Side-chain recognition between a minibinder and an Rrf2 family regulator

The target is a transcriptional regulator of the BadM/Rrf2 family from Caulobacteraceae.

Target sequence: MSDSQRFPVAAHTLAYLAHKGAYSREQAVSSSVLAASIPTNPVVIRRMTTQLAKAGLVDTCSGVSGGTWLLKPAETIPLDQVLHAVHGCAHLGSAPPGADGCPVGQAIPKAVSGAMKAANAAATETLSKITVADLIRNI

Starting minibinder, 67 residues: QDKYSQQEIFEGLKKYFAGDAYAAQEAVDIYYNSGIYENHPELADRASSPDELAELILDQLEEEFLQ

Predicted structure:
């Protein structure tokens, strides 16, 4: 339901880590610092970094002094990988099911689904050309 | 009185955070103290397990802090 903000927050998180040079445990950035930058609650960041870690983009350490750091150079992380890590494939949502026994009610959701697939593919293509490093180039 | 105890919710959240008890406790504290527990009693009713409730809590937290 709140998926509309996941990608921007994840991209911000990775860009912030890259900007701070956080590529090792010693340079880890806490969820509190990351959350203050956006802003949001640190627990939202912890859920986000858990997802990014499952995708192999970051690592984390736990505890009061815990934090997050990048596992890959920022220039090797295209934004479509970030989108997939936090949304999967259906980031524009799904068409509702069609009405049984209604030819128009069946045809329109199929046509809408086709348009949504094209839009999702175009968004993925655009993001694949932009890296996390590109987000911080002018800071 | 509650369908799930605080400890059951903690364990579900800890499982979500791959054993990070600190992250789990922080989420438990927010659930009880930010109004989610009071304002969304339906989350526990919808959940079929503490693991599912943990997911619903995190979903609701995202809704409130990202929108």
């Amino acid at each position: 339901m709140s998926d509309s903000q996941r990608f921007p927050v994840a991209a911000h998180t990775l860009a912030y880590l890259a900007h701070k040079g956080a590529y090792s445990r010693e340079q880890a950035v806490s969820s509190s610092v990351l959350a203050a930058s956006i802003p949001t609650n640190p627990v939202v960041i912890r859920r986000m970094t858990t997802q990014l870690a499952k995708a192999g983009l970051v690592d984390t350490c736990s505890g009061v002094s815990g934090g997050t750091w990048l596992l890959k150079p920022a220039e090797t992380i295209p934004l479509d990988q970030v989108l997939h890590a936090v949304h999967g494939c259906a980031h524009l949502g799904s068409a509702p099911p069609g009405a049984d026994g209604c030819p128009v009610g069946q045809a329109i959701p199929k046509a809408v689904s086709g348009a949504m697939k094209a839009a999702n593919a175009a968004a993925t293509e655009t993001l694949s050309k932009i890296t996390v490093a590109d987000l911080i180039r002018n800071i | 009185q509650d369908k799930y105890s605080q400890q059951e919710i903690f364990e579900g959240l800890k499982k979500y955070f791959a054993g990070d008890a600190y992250a789990a406790q922080e989420a438990v504290d927010i659930y009880y103290n930010s109004g989610i527990y009071e304002n969304h009693p339906e989350l526990a009713d919808r959940a079929s397990s503490p693991d599912e409730l943990a997911e619903l809590i995190l979903d609701q937290l995202e809704e409130e802090f990202l929108q």

The site on the target combines helical arginines (R6, R46, R47) and valines (V9, V43, V44) with loops around N41 and S62. The binder meets it mainly through helices 1, 2 and 4. All structures and binding outcomes here are computational predictions, and none has been measured. Each mutant is made from the best design so far and compared with it.

I30V, in binder helix 2, is predicted to boost binding and is carried forward. Isoleucine rests against target V43, whereas valine only grazes V43 and N41, and binder L66 gains contact with target V9. The smaller side chain may let the binder settle more comfortably.

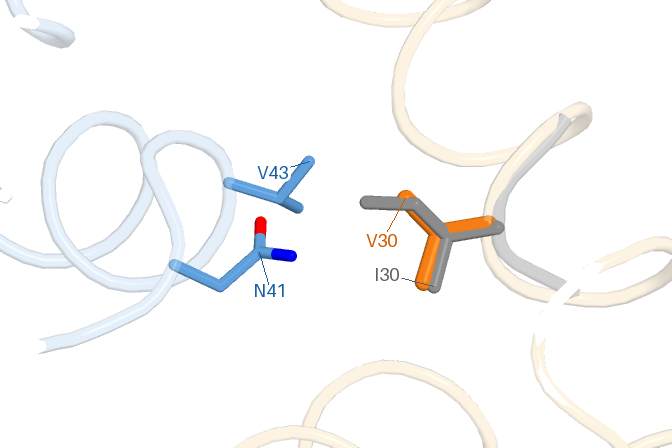
I30V is shown with the old side chain in gray, the new one in orange, and target N41 and V43 in blue. Only one of the repeated predictions is pictured each time, with dashes for its possible hydrogen bonds; the discussion ignores those that don't recur across predictions.

F65Y, in helix 4, leaves predicted binding about the same and is not kept. Either ring lies against target N41, so the added hydroxyl seems to offer little. A backbone hydrogen bond to target T40 disappears, as does the contact between binder L66 and target V9.

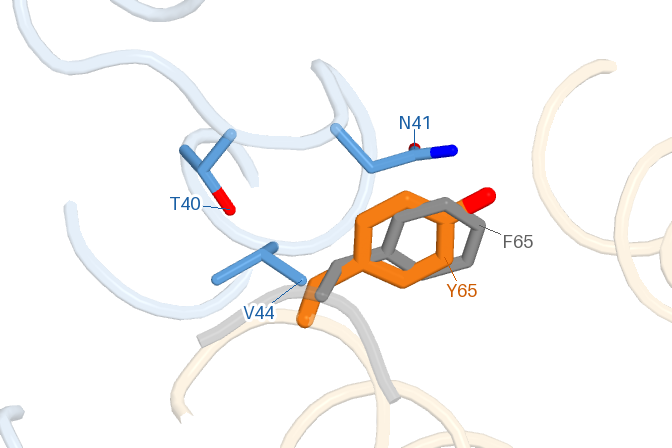
F65Y is shown beside target T40, N41 and V44.

Y16W+L58E is predicted to diminish binding greatly and is discarded. Binder Y16, in helix 1, lies against target R47 and T50 and hydrogen-bonds to R47, while L58, in helix 4, holds the same arginine through packing and a backbone hydrogen bond. The mutant cannot be placed reliably on the target, so its contacts offer no explanation.

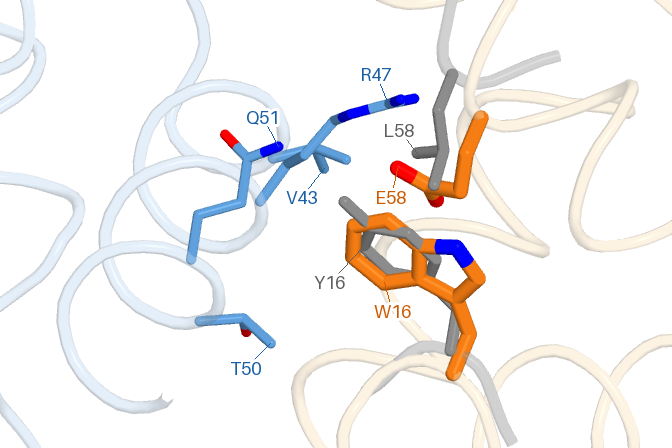
Y16W+L58E is shown with target V43, R47, T50 and Q51.

A boost in binding is predicted for L61I, which joins the best design so far. Both isomers sit against target V43 from helix 4. Branching closer to the backbone may suit that valine better, although the unchanged contacts do not reveal the cause.

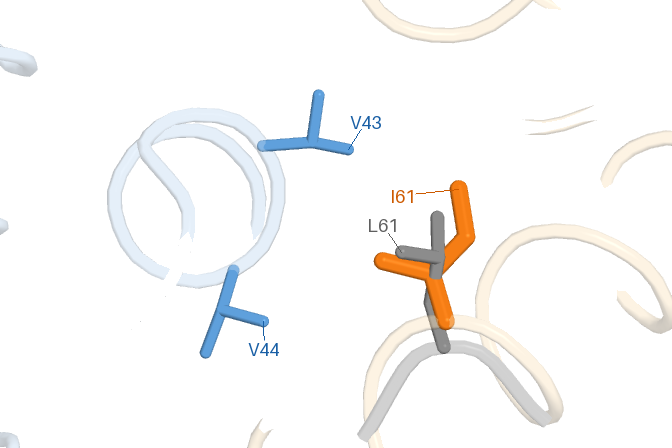
L61I appears next to target V43 and V44.

L66W, in the binder's terminal loop, is expected to diminish binding, so leucine stays. Leucine touches target Q5 and V44, and tryptophan extends this to V9, I38 and T40, while binder E62 gains packing against target R6. Wider contact need not mean better fit, and the indole may be too bulky here.

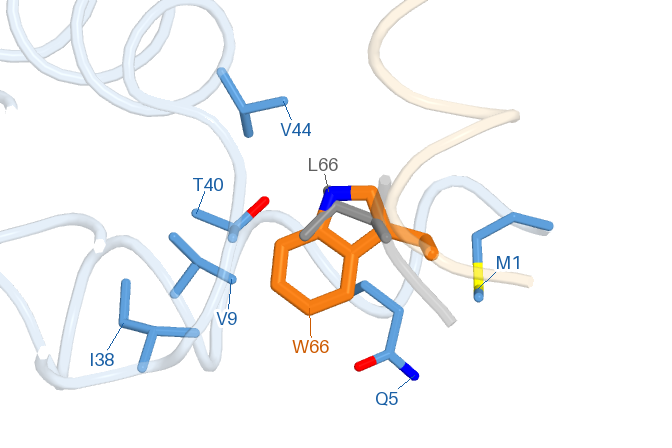
L66W is drawn among target Q5, V9, I38, T40 and V44.

With V30I+Q67T, predicted binding diminishes sharply, and the pair is dropped. The binder's last residue only brushes target Q5 in either form. The restored isoleucine presses on target V43 again, while binder A23 and A27 lose contact with target R46 and V43, respectively. Extra bulk may hold helix 2 away, in keeping with the I30V result, though Q67T could contribute.

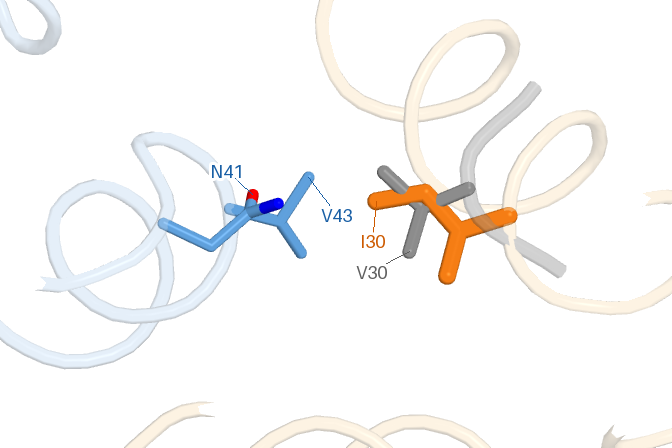
V30I is shown near target N41 and V43.

L58E+D59V is also predicted to diminish binding greatly and is set aside. The new glutamate forms a salt bridge with target R47, but valine gives up the bridge that binder D59 made to it and finds no stable partner. Binder D20 and A27 also part from target S62 and V43. Acids on helix 4 may not be interchangeable, but neither mutation is tested alone.

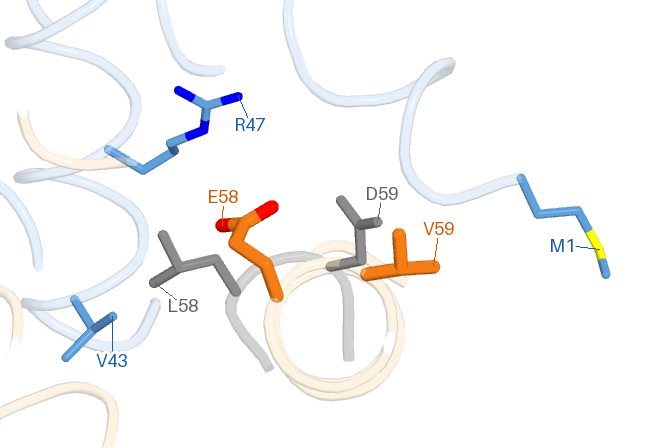
L58E+D59V appears with target M1, V43 and R47.

F65E+L66M strongly diminishes modelled binding and is not retained. Glutamate keeps the phenylalanine's contact with target N41, adds V44, and hydrogen-bonds to the N41 backbone in place of the bond to T40. Methionine trades target V44 for V9 and adds a backbone hydrogen bond to Q5. These contacts do not explain the decline, although losing the aromatic ring may matter.

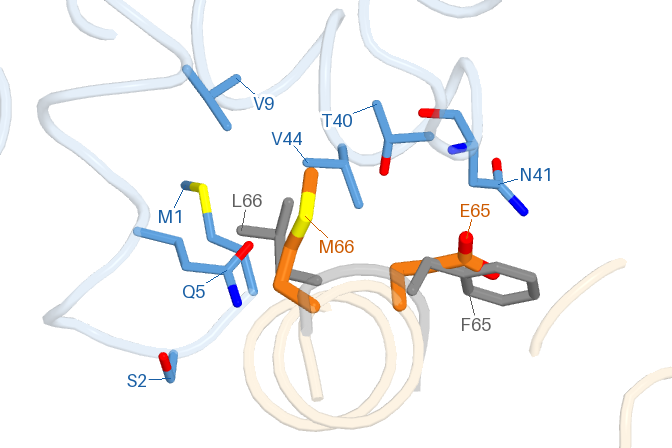
F65E+L66M is drawn with target Q5, V9, T40, N41 and V44.

D20T, in the loop after binder helix 1, is predicted to diminish binding, and aspartate remains. Threonine barely reaches target S62, against which aspartate rests, and binder Y22 loses contact with target G63. A branched side chain may disturb the fit against this target loop.

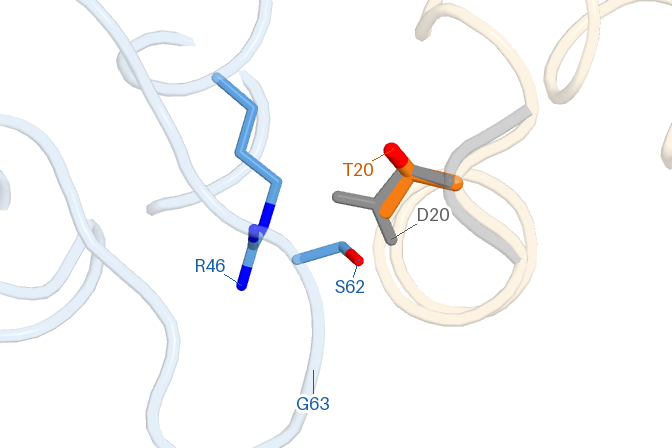
D20T is shown beside target R46, S62 and G63.

Y16A+F65Y is predicted to boost binding, and both mutations are carried forward. Alanine gives up the tyrosine's hold on target R47 and only skims T50, but binder F17 now lies against R47. Binder Y65 keeps the phenylalanine's contacts with target T40 and N41. Because F65Y alone is neutral in an earlier background, Y16A is the likelier contributor, perhaps by making room for the neighboring ring.

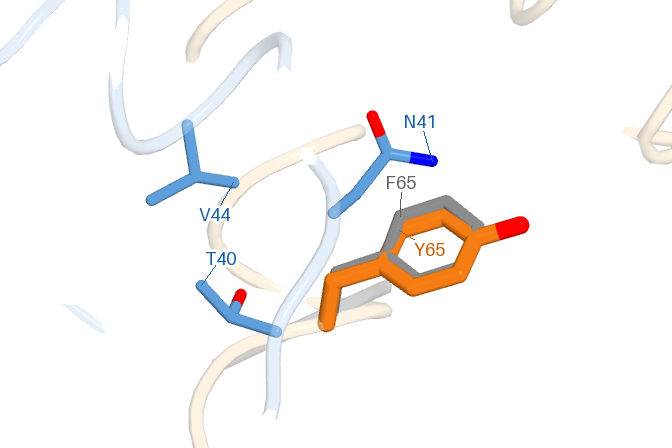
F65Y appears alongside target T40, N41 and V44.

A23Y, in helix 2, makes little difference to predicted binding and is not adopted. Tyrosine adds target S31 and P42 to the alanine's contact with R46, and binder D20 gains a salt bridge to R46 and a hydrogen bond to the target G63 backbone. However, that arginine loses its packing with binder Y22 and its bridge to E26, so gains and losses may cancel.

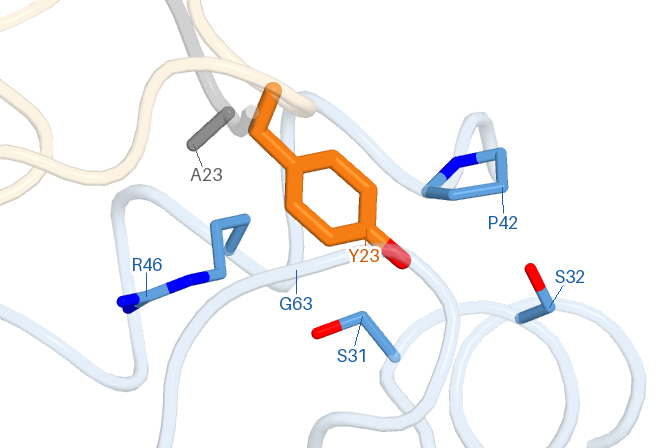
A23Y is drawn with target S31, P42, R46 and G63.

Computed binding is essentially unchanged by E63K, and glutamate stays. A hydrogen bond to the backbone of target S2 gives way to packing against M1. Tolerance of a charge reversal suggests that this helix 4 position is peripheral.

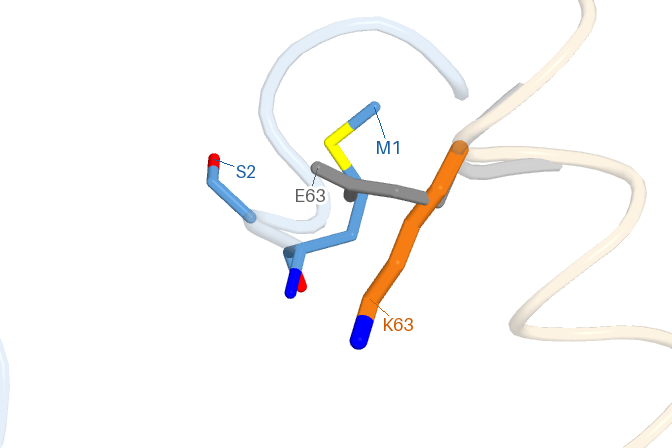
E63K is shown near target M1 and S2.

L66H is predicted to diminish binding severely and is rejected. Leucine nestles against target Q5, V9 and V44, whereas histidine makes no lasting contact, and binder Y22 loses target V64. The polar imidazole is probably a poor partner for the valines.

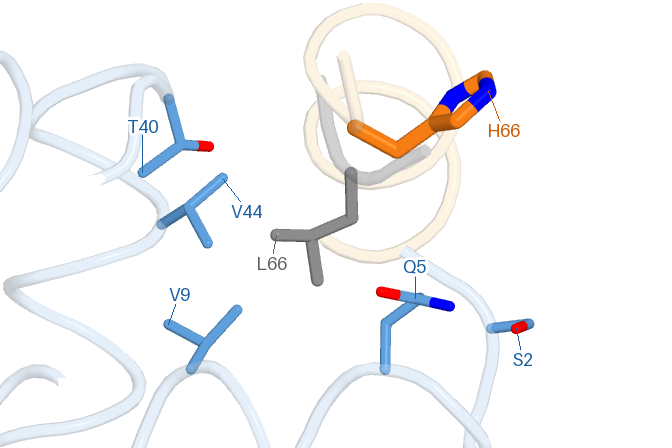
L66H appears among target Q5, V9, T40 and V44.

For F17H+A23E, the prediction is again greatly diminished binding, and neither mutation is kept. Phenylalanine lies against target R46 and R47, but histidine holds neither. Glutamate touches R46 as alanine does, without forming a salt bridge. Binder L58 gains a backbone hydrogen bond to target R47, yet Y22, D59 and E62 lose contacts with target R46, R6 and V44, respectively. Loss of the phenyl ring is a plausible cause, though the two effects cannot be separated.

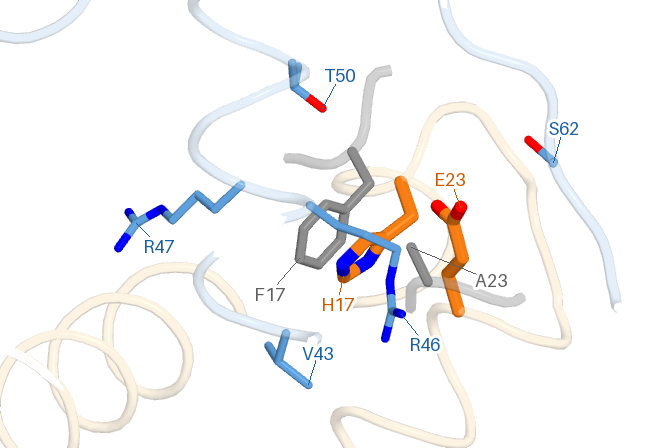
F17H+A23E is shown with target V43, R46, R47, T50 and S62.

Y22N+D59K is expected to diminish binding and is left behind. Tyrosine spans target R46, G63 and V64, while asparagine scarcely reaches S62 and G63. Lysine removes the aspartate's salt bridges to target R6 and R47 and brings a like charge near them. Either loss could outweigh a new bridge between binder D20 and target R46.

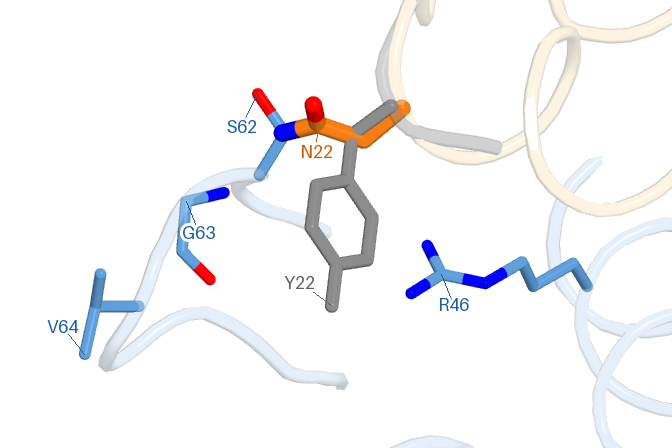
Y22N is drawn beside target R46, S62, G63 and V64.

E63W has no appreciable effect on predicted binding and is not taken up. Tryptophan loses the hydrogen bond to target S2 and merely grazes M1 and S2, while binder L66 gains contact with target T40. Again, this position appears permissive.

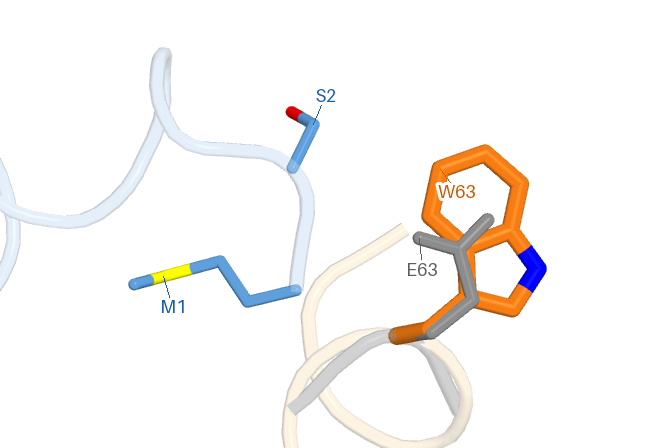
E63W appears next to target M1 and S2.

With A18T, modelled binding holds about steady, so alanine stays. This binder loop residue lightly touches target T50, and threonine adds only a glancing contact with K54, probably too little to matter.

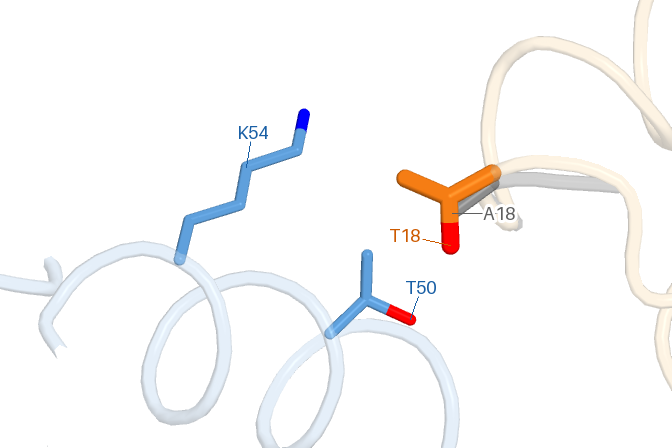
A18T is shown near target T50 and K54.

The best design overall carries Y16A+I30V+L61I+F65Y. Together these mutations are predicted to boost binding greatly over the start, and the interface is modelled with confidence.

Final sequence: QDKYSQQEIFEGLKKAFAGDAYAAQEAVDVYYNSGIYENHPELADRASSPDELAELILDQIEEEYLQ

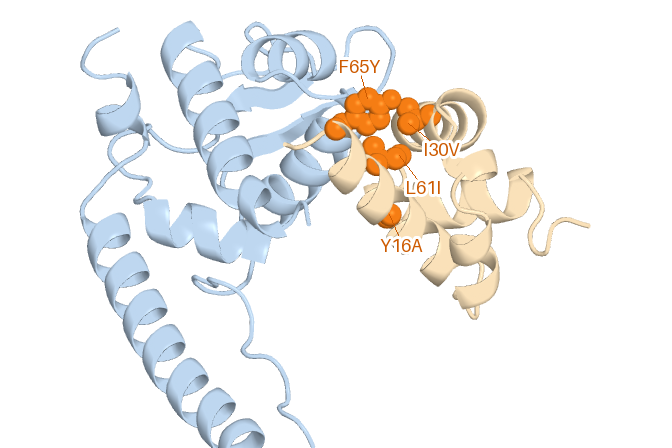
The final complex is shown with the target in pale blue, the binder in pale orange, and side chains that differ from the start as orange spheres.

The predictions favor a binder that surrounds the target's arginines with acids and aromatic rings. Binder E26 pairs with target R46, E55 with R47, and both D59 and E62 with R6 and R47. Binder F17 and L58 supply packing against target R47, while F17 and Y22 cover R46, and D20 and Y22 meet the target loop from S62 to V64. Near the target's valines, modest aliphatic side chains are preferred: valine at binder position 30, isoleucine at 61 and leucine at 66. Either phenylalanine or tyrosine serves at 65, and a small residue appears to suit 16.

The predictions argue against tryptophan or histidine at binder position 66 and threonine at 20. On the weaker evidence of paired mutations, they also discourage glutamate at 58 and removing the acid at 59 or the six-membered rings at 17, 22 and 65. Positions 18 and 63 tolerate the substitutions tried but offer no predicted gain.